Scientist: The target is an AsnC family transcriptional regulator from Jannaschia helgolandensis, possibly just one domain of it: MLDDIDRHLLRQWQADPDLTATDLAAILGLPAARVSRRIDRLRETGVLRGVHGVIDWGALGYTVEVSLRIQLDKTVPGAFDRFMDAARKVPEVTQMQTFLGRVDLRLTVIARDMGHWQTLYRDRILTLPHIAEIEALMHVANVKTDQSLPI

The starting design is a 94-residue minibinder: GRFRPIMRFRIGRISFYAEIDSPKDLLDFVRFIIDEFAYLFRGRGEEAAERLRRYLEEMERIYEEGDDDSEEELEELVEEFQEEFERLSKELSQ

Predicted complex (target, then binder):
Amino acid sequence: MLDDIDRHLLRQWQADPDLTATDLAAILGLPAARVSRRIDRLRETGVLRGVHGVIDWGALGYTVEVSLRIQLDKTVPGAFDRFMDAARKVPEVTQMQTFLGRVDLRLTVIARDMGHWQTLYRDRILTLPHIAEIEALMHVANVKTDQSLPI
Amino acid sequence: GRFRPIMRFRIGRISFYAEIDSPKDLLDFVRFIIDEFAYLFRGRGEEAAERLRRYLEEMERIYEEGDDDSEEELEELVEEFQEEFERLSKELSQ
Repeated sequence: MLDDIDRHLLRQWQADPDLTATDLAAILGLPAARVSRRIDRLRETGVLRGVHGVIDWGALGYTVEVSLRIQLDKTVPGAFDRFMDAARKVPEVTQMQTFLGRVDLRLTVIARDMGHWQTLYRDRILTLPHIAEIEALMHVANVKTDQSLPI
Repeated sequence: GRFRPIMRFRIGRISFYAEIDSPKDLLDFVRFIIDEFAYLFRGRGEEAAERLRRYLEEMERIYEEGDDDSEEELEELVEEFQEEFERLSKELSQ
């Protein structure tokens, strides 16, 4: 459950991600230890999923972006954990999200070009454990993405 | 802009949905799809894969000529390629 302090903290942080816990404490008029505990709680409850830089991958030479929607073989015990552990080891996987429903996970994968994608697909993606189905949505272009959320 | 074919292919348990922004990107994607078709059906699908490669060869020719009608011709070939791919995949999967 979010209270007014939590919302104020998140608004300040989204507006300026460079703020430290000490900076936030000063803004909120609270001791730094209390702000730190609230941040920890927001992470533990999943409200704060992370803080990430937004990079134009095209500027770094990455021209292929693939969104993988994955269904796992849920009859296998520990399938989620084993899949996620393996996927985290793939550097080109830039995002991983879990879901409740038909799709179990979404991965975002970047590659320099289609040749790199083909190698990555065969060597690192198809070898991930416990895949039942994949739907790959491929974008072969330099497309800018805005990751900001209204709060 | 205007050149933006949307393609869907199924290769084994993987479905590909691709939005292609340029003729060059189309060639790269089609090559990838044909290679994966050939791999999936190796041992029995070599003639089918070669038939699909003829589409890529024609797309490459149109791209290199680069005249005013090239994008429209590529879009027509994409539709034909998708139909042939689906037909051959179904045939080989029986």

Where does it sit?

Colleague: Its second strand pairs with the target strand around I134 to M138, and its first helix lies against the target helix spanning M114 to R122. However plausible, these structures and binding effects are computed, not measured.

Scientist: If D25A goes into the binder, is the predicted complex more or less stable?

Colleague: More stable, so this becomes the parent. Both side chains rest against target V140 from the binder's first helix. Alanine probably suits that nonpolar neighbor better than a charged carboxylate does.

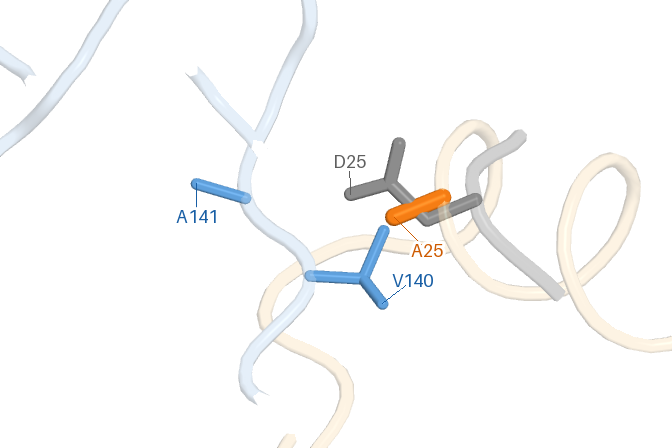
D25A beside target V140 and A141, with the old side chain gray, the new one orange and target residues blue. Only one of the repeated predictions is pictured each time, with dashes for its possible hydrogen bonds; some don't hold up in repeat predictions, and the text doesn't count them.

Scientist: True or false: K24Q is predicted to outperform the parent.

Colleague: False, they roughly tie, and the parent stays. In the first helix, lysine has no steady partner. Glutamine reaches target N142, and binder S22 gains a hydrogen bond to it, without evident benefit.

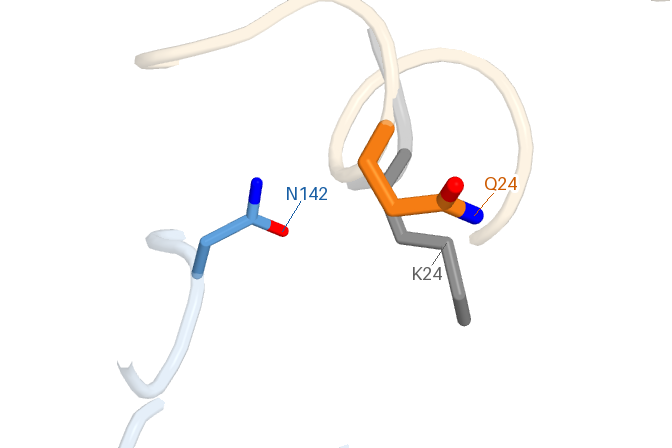
K24Q with target N142.

Scientist: How does a variant with S15D, Y17S, A18V and F29Y compare in predicted affinity?

Colleague: It falls far short, with no reliable placement on the target. In the parent, strand residues S15 and Y17 contact target E135, A18 grazes M138, and helix residue F29 leans on M138. Aspartate near E135 might be repelled, but no single change can be blamed.

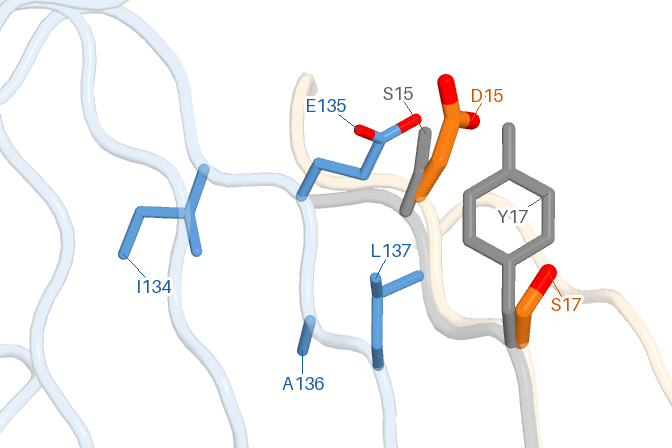
Y17S and S15D laid onto the parent's pose, with target I134, E135, A136 and L137.

Scientist: Y17G, A18E, E36D and Y39R together would impair predicted recognition. True?

Colleague: True, severely, and the binding mode becomes uncertain. The parent's Y17 pairs with the target backbone at A136 and M138, while helix residue E36 forms a salt bridge with target R122, which Y39 brushes. Glycine could loosen the strand and aspartate shortens the reach, though their effects aren't separable.

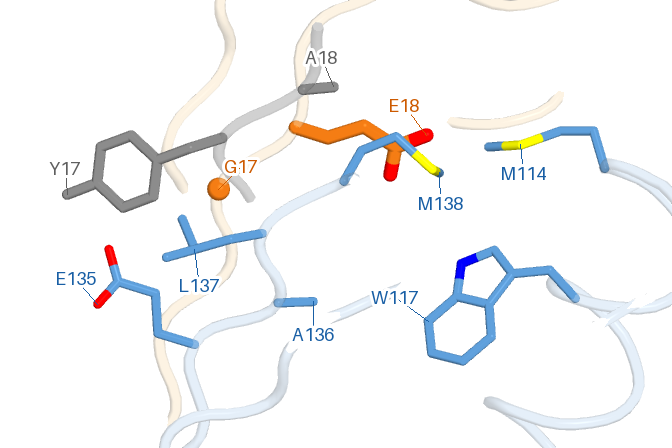
Y17G and A18E with target M114, W117 and E135 through M138.

Scientist: With R13I, would you expect a stronger or weaker binder?

Colleague: Stronger in the prediction, and it becomes the parent. This loop residue leads into the pairing strand. Arginine's hydrogen bond to the backbone of target I131 gives way to isoleucine lying against E133, while backbone pairing with I134 persists. A beta-branched residue may favor the extended shape needed here.

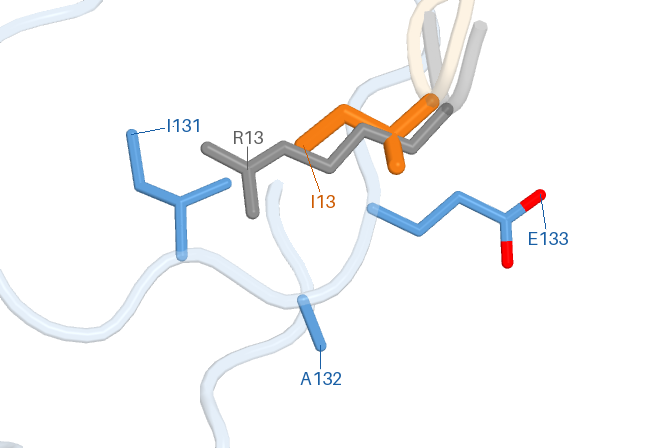
R13I with target I131, A132 and E133.

Scientist: Does I13L tend to improve or spoil modelled binding?

Colleague: It tends to spoil it, so isoleucine stays. Leucine keeps the backbone bond to target I134 but loses contact with E133. Since the two are isomers, shape seems to matter beyond greasiness.

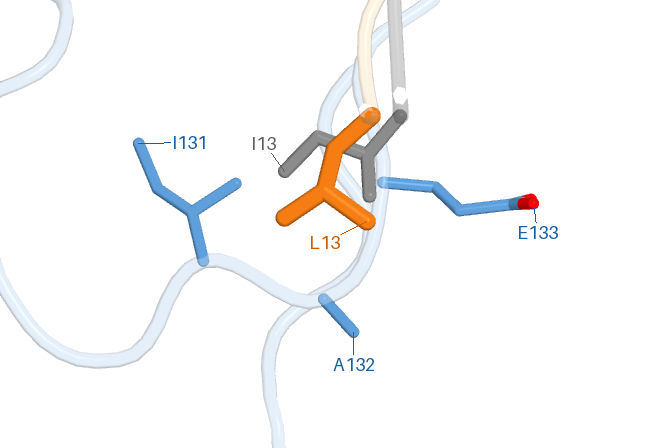
I13L with target I131, A132 and E133.

Scientist: Would I14V make the computed complex more or less stable?

Colleague: More stable, and it carries forward. On the pairing strand, isoleucine touches target Y121, L126 and I134, and valine gives up L126. The smaller side chain may fit more comfortably, but the contacts don't explain the gain.

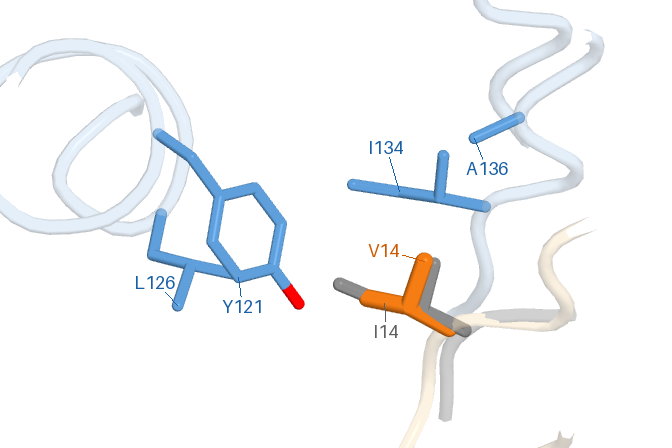
I14V with target Y121, L126, I134 and A136.

Scientist: True or false: A18V would beat the parent in predicted binding.

Colleague: False, they're about level, so it isn't kept. Valine sits more fully against target M138 than alanine does, but binder E36 loses a hydrogen bond to target Q118. Those may offset each other.

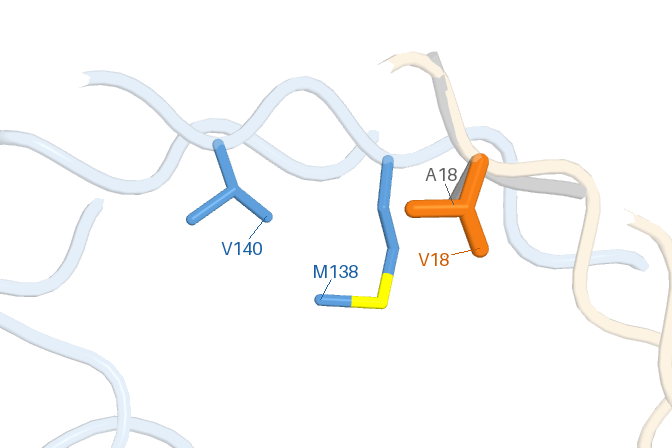
A18V with target M138 and V140.

Scientist: How does the predicted affinity compare after R4F, R10I, F16L and K24R?

Colleague: It is far below the parent's, without a dependable pose. Binder R4, in a loop, has no steady contact, and K24 only skims target N142. But R10, on the first strand, has a salt bridge to target E133, and F16 nestles against Y121, A136 and M138. Losing that charge pair or that ring could each matter.

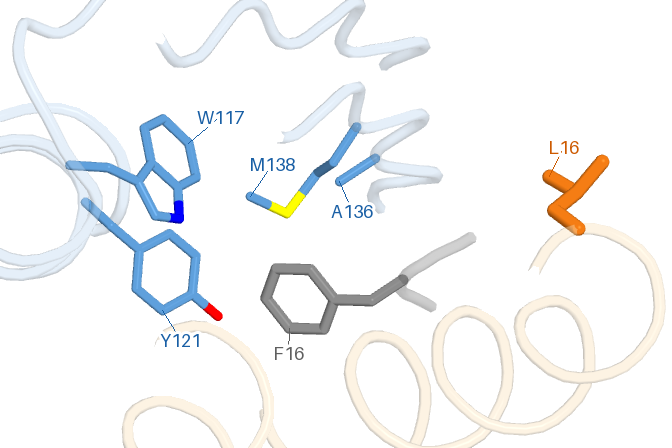
F16L laid onto the parent's pose, with target W117, Y121, A136 and M138.

Scientist: Statement: V14M, F16W, K24Q and E73R would impair modelled recognition. True?

Colleague: True, greatly. Binder M14 keeps valine's partners, Q24 meets target N142, and position 73, in the third helix, stays off the interface. W16 loses target M138, while binder I13 and E36 lose packing against I131 and R122, respectively. Extra bulk on the strand may disturb the fit, though this round isolates nothing.

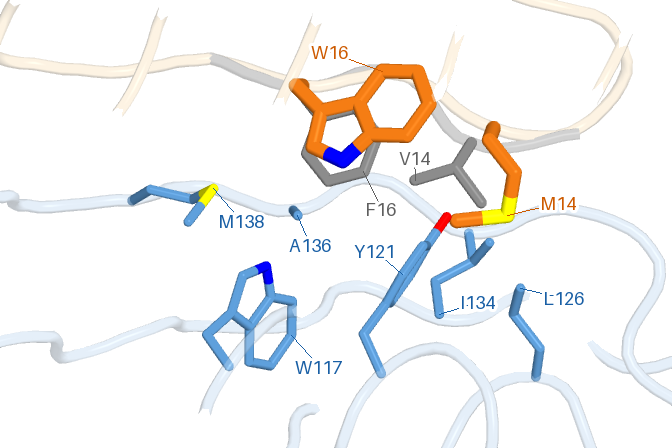
F16W and V14M with target W117, Y121, L126, I134, A136 and M138.

Scientist: And K24Q alone on the present parent: a stronger or weaker predicted binder?

Colleague: Neither, so the parent stands. Lysine's glancing contact with target N142 disappears, and glutamine finds no steady partner. This position appears to contribute little.

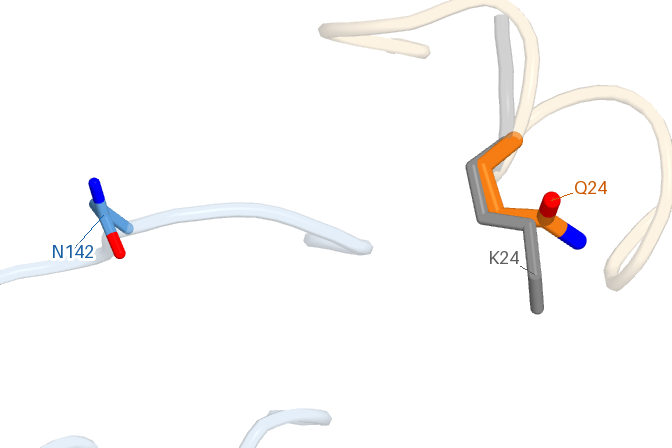
K24Q near target N142.

Scientist: Is F32E expected to improve or spoil binding?

Colleague: To spoil it badly, leaving no trustworthy pose. From the first helix, the parent's ring fits against target M114, W117, Q118 and Y121. Glutamate removes that broad nonpolar surface and presumably puts a charge where water can't easily stabilize it.

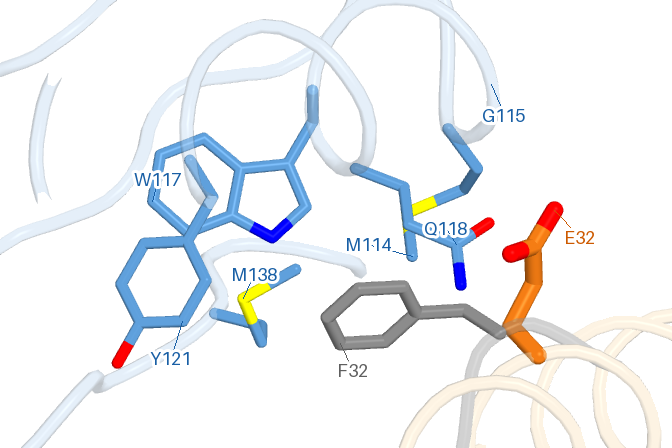
F32E with target M114, G115, W117, Q118, Y121 and M138.

Scientist: If S15R, I20V, K24Q and D28A go in, is the modelled complex more or less stable?

Colleague: More stable, and all of them enter the parent. R15 keeps serine's backbone pairing and adds salt bridges to target E133 and E135, though it nears the positive R102 and binder R10 loses its bridge to E133. V20 retains the strand's contact with target V140, A28 retains the helix's contact with M114, and Q24 has no steady partner. Better charge matching and one less acid beside methionine are both plausible reasons, but neither is isolated.

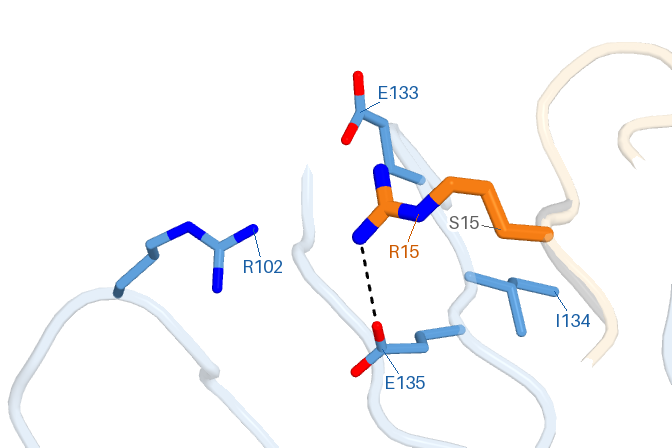
S15R with target R102, E133, I134 and E135.

Scientist: True or false: Q82E would outperform the parent in the predictions.

Colleague: False, they come out similar, and it is left out. Neither residue, in the binder's third helix, steadily touches the target, which probably explains why the added charge matters little.

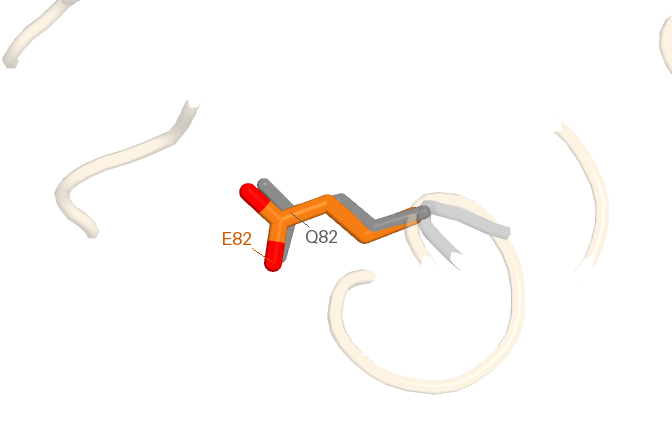
Q82E, with no target residue close enough to draw.

Scientist: How does R31K compare in computed affinity?

Colleague: It matches closely, so arginine stays. Although position 31 belongs to the binder's contacting helix, neither side chain engages the target, and the positive charge is conserved.

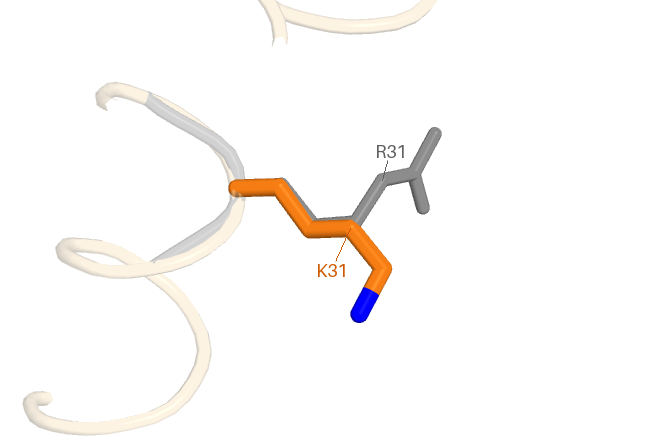
R31K, with no target residue near enough to show.

Scientist: I13K, Y17A, A18V and L27I would impair predicted recognition. True?

Colleague: Not true; it holds about steady, and the parent remains. K13 trades packing against target I131 for a hydrogen bond to its backbone. A17 loses target E135 but keeps the strand pairing, V18 presses on M138, and helix position 27 stays out of contact. Binder D21 exchanges its contacts with target H139 for a hydrogen bond to the N142 backbone. The tyrosine ring looks dispensable in this combination, though gains could be masking losses.

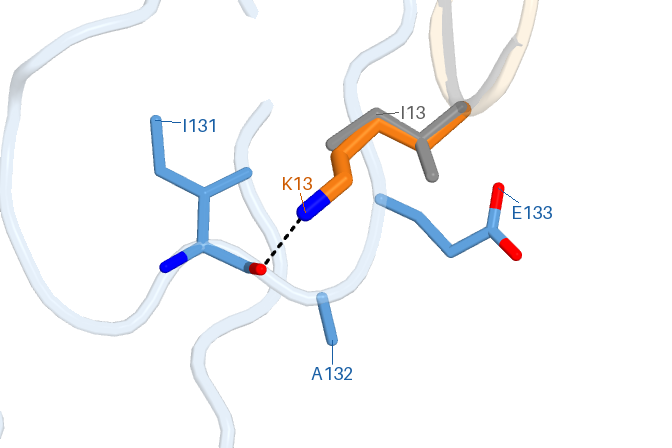
I13K with target I131, A132 and E133.

Scientist: Which design is best overall?

Colleague: The one carrying R13I, I14V, S15R, I20V, K24Q, D25A and D28A. It has a confidently modelled interface and is predicted to bind far better than the start: GRFRPIMRFRIGIVRFYAEVDSPQALLAFVRFIIDEFAYLFRGRGEEAAERLRRYLEEMERIYEEGDDDSEEELEELVEEFQEEFERLSKELSQ

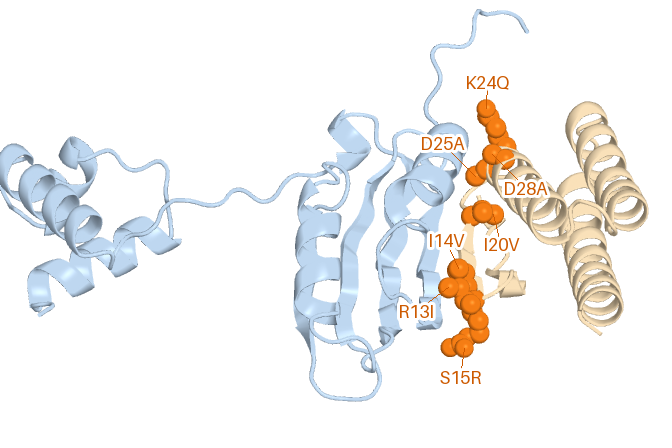
The final complex, with the target pale blue, the binder pale orange and side chains that differ from the start as orange spheres.

Scientist: So what does this target want from a binder?

Colleague: The predictions favor a strand whose backbone, at binder positions 13, 15, 17, 19 and 21, pairs with target I134 through V140. Beside it, binder F16, F29 and F32 cover the largely nonpolar surface formed by target M114, W117, Y121 and M138. Isoleucine is preferred at 13, valine at 14 and alanine at 25. With less certainty, arginine at 15 suits target E133 and E135, and alanine at 28 suits M114. Binder D35 and E36 supply polar partners for target Q118 and R122.

Above all, the predictions argue against glutamate at 32, and also against leucine at 13. Be wary of resizing F16, or putting aspartate at 15 or glycine at 17, although those appear only in combinations. The single changes at 18, 24, 31 and 82 offer little predicted gain.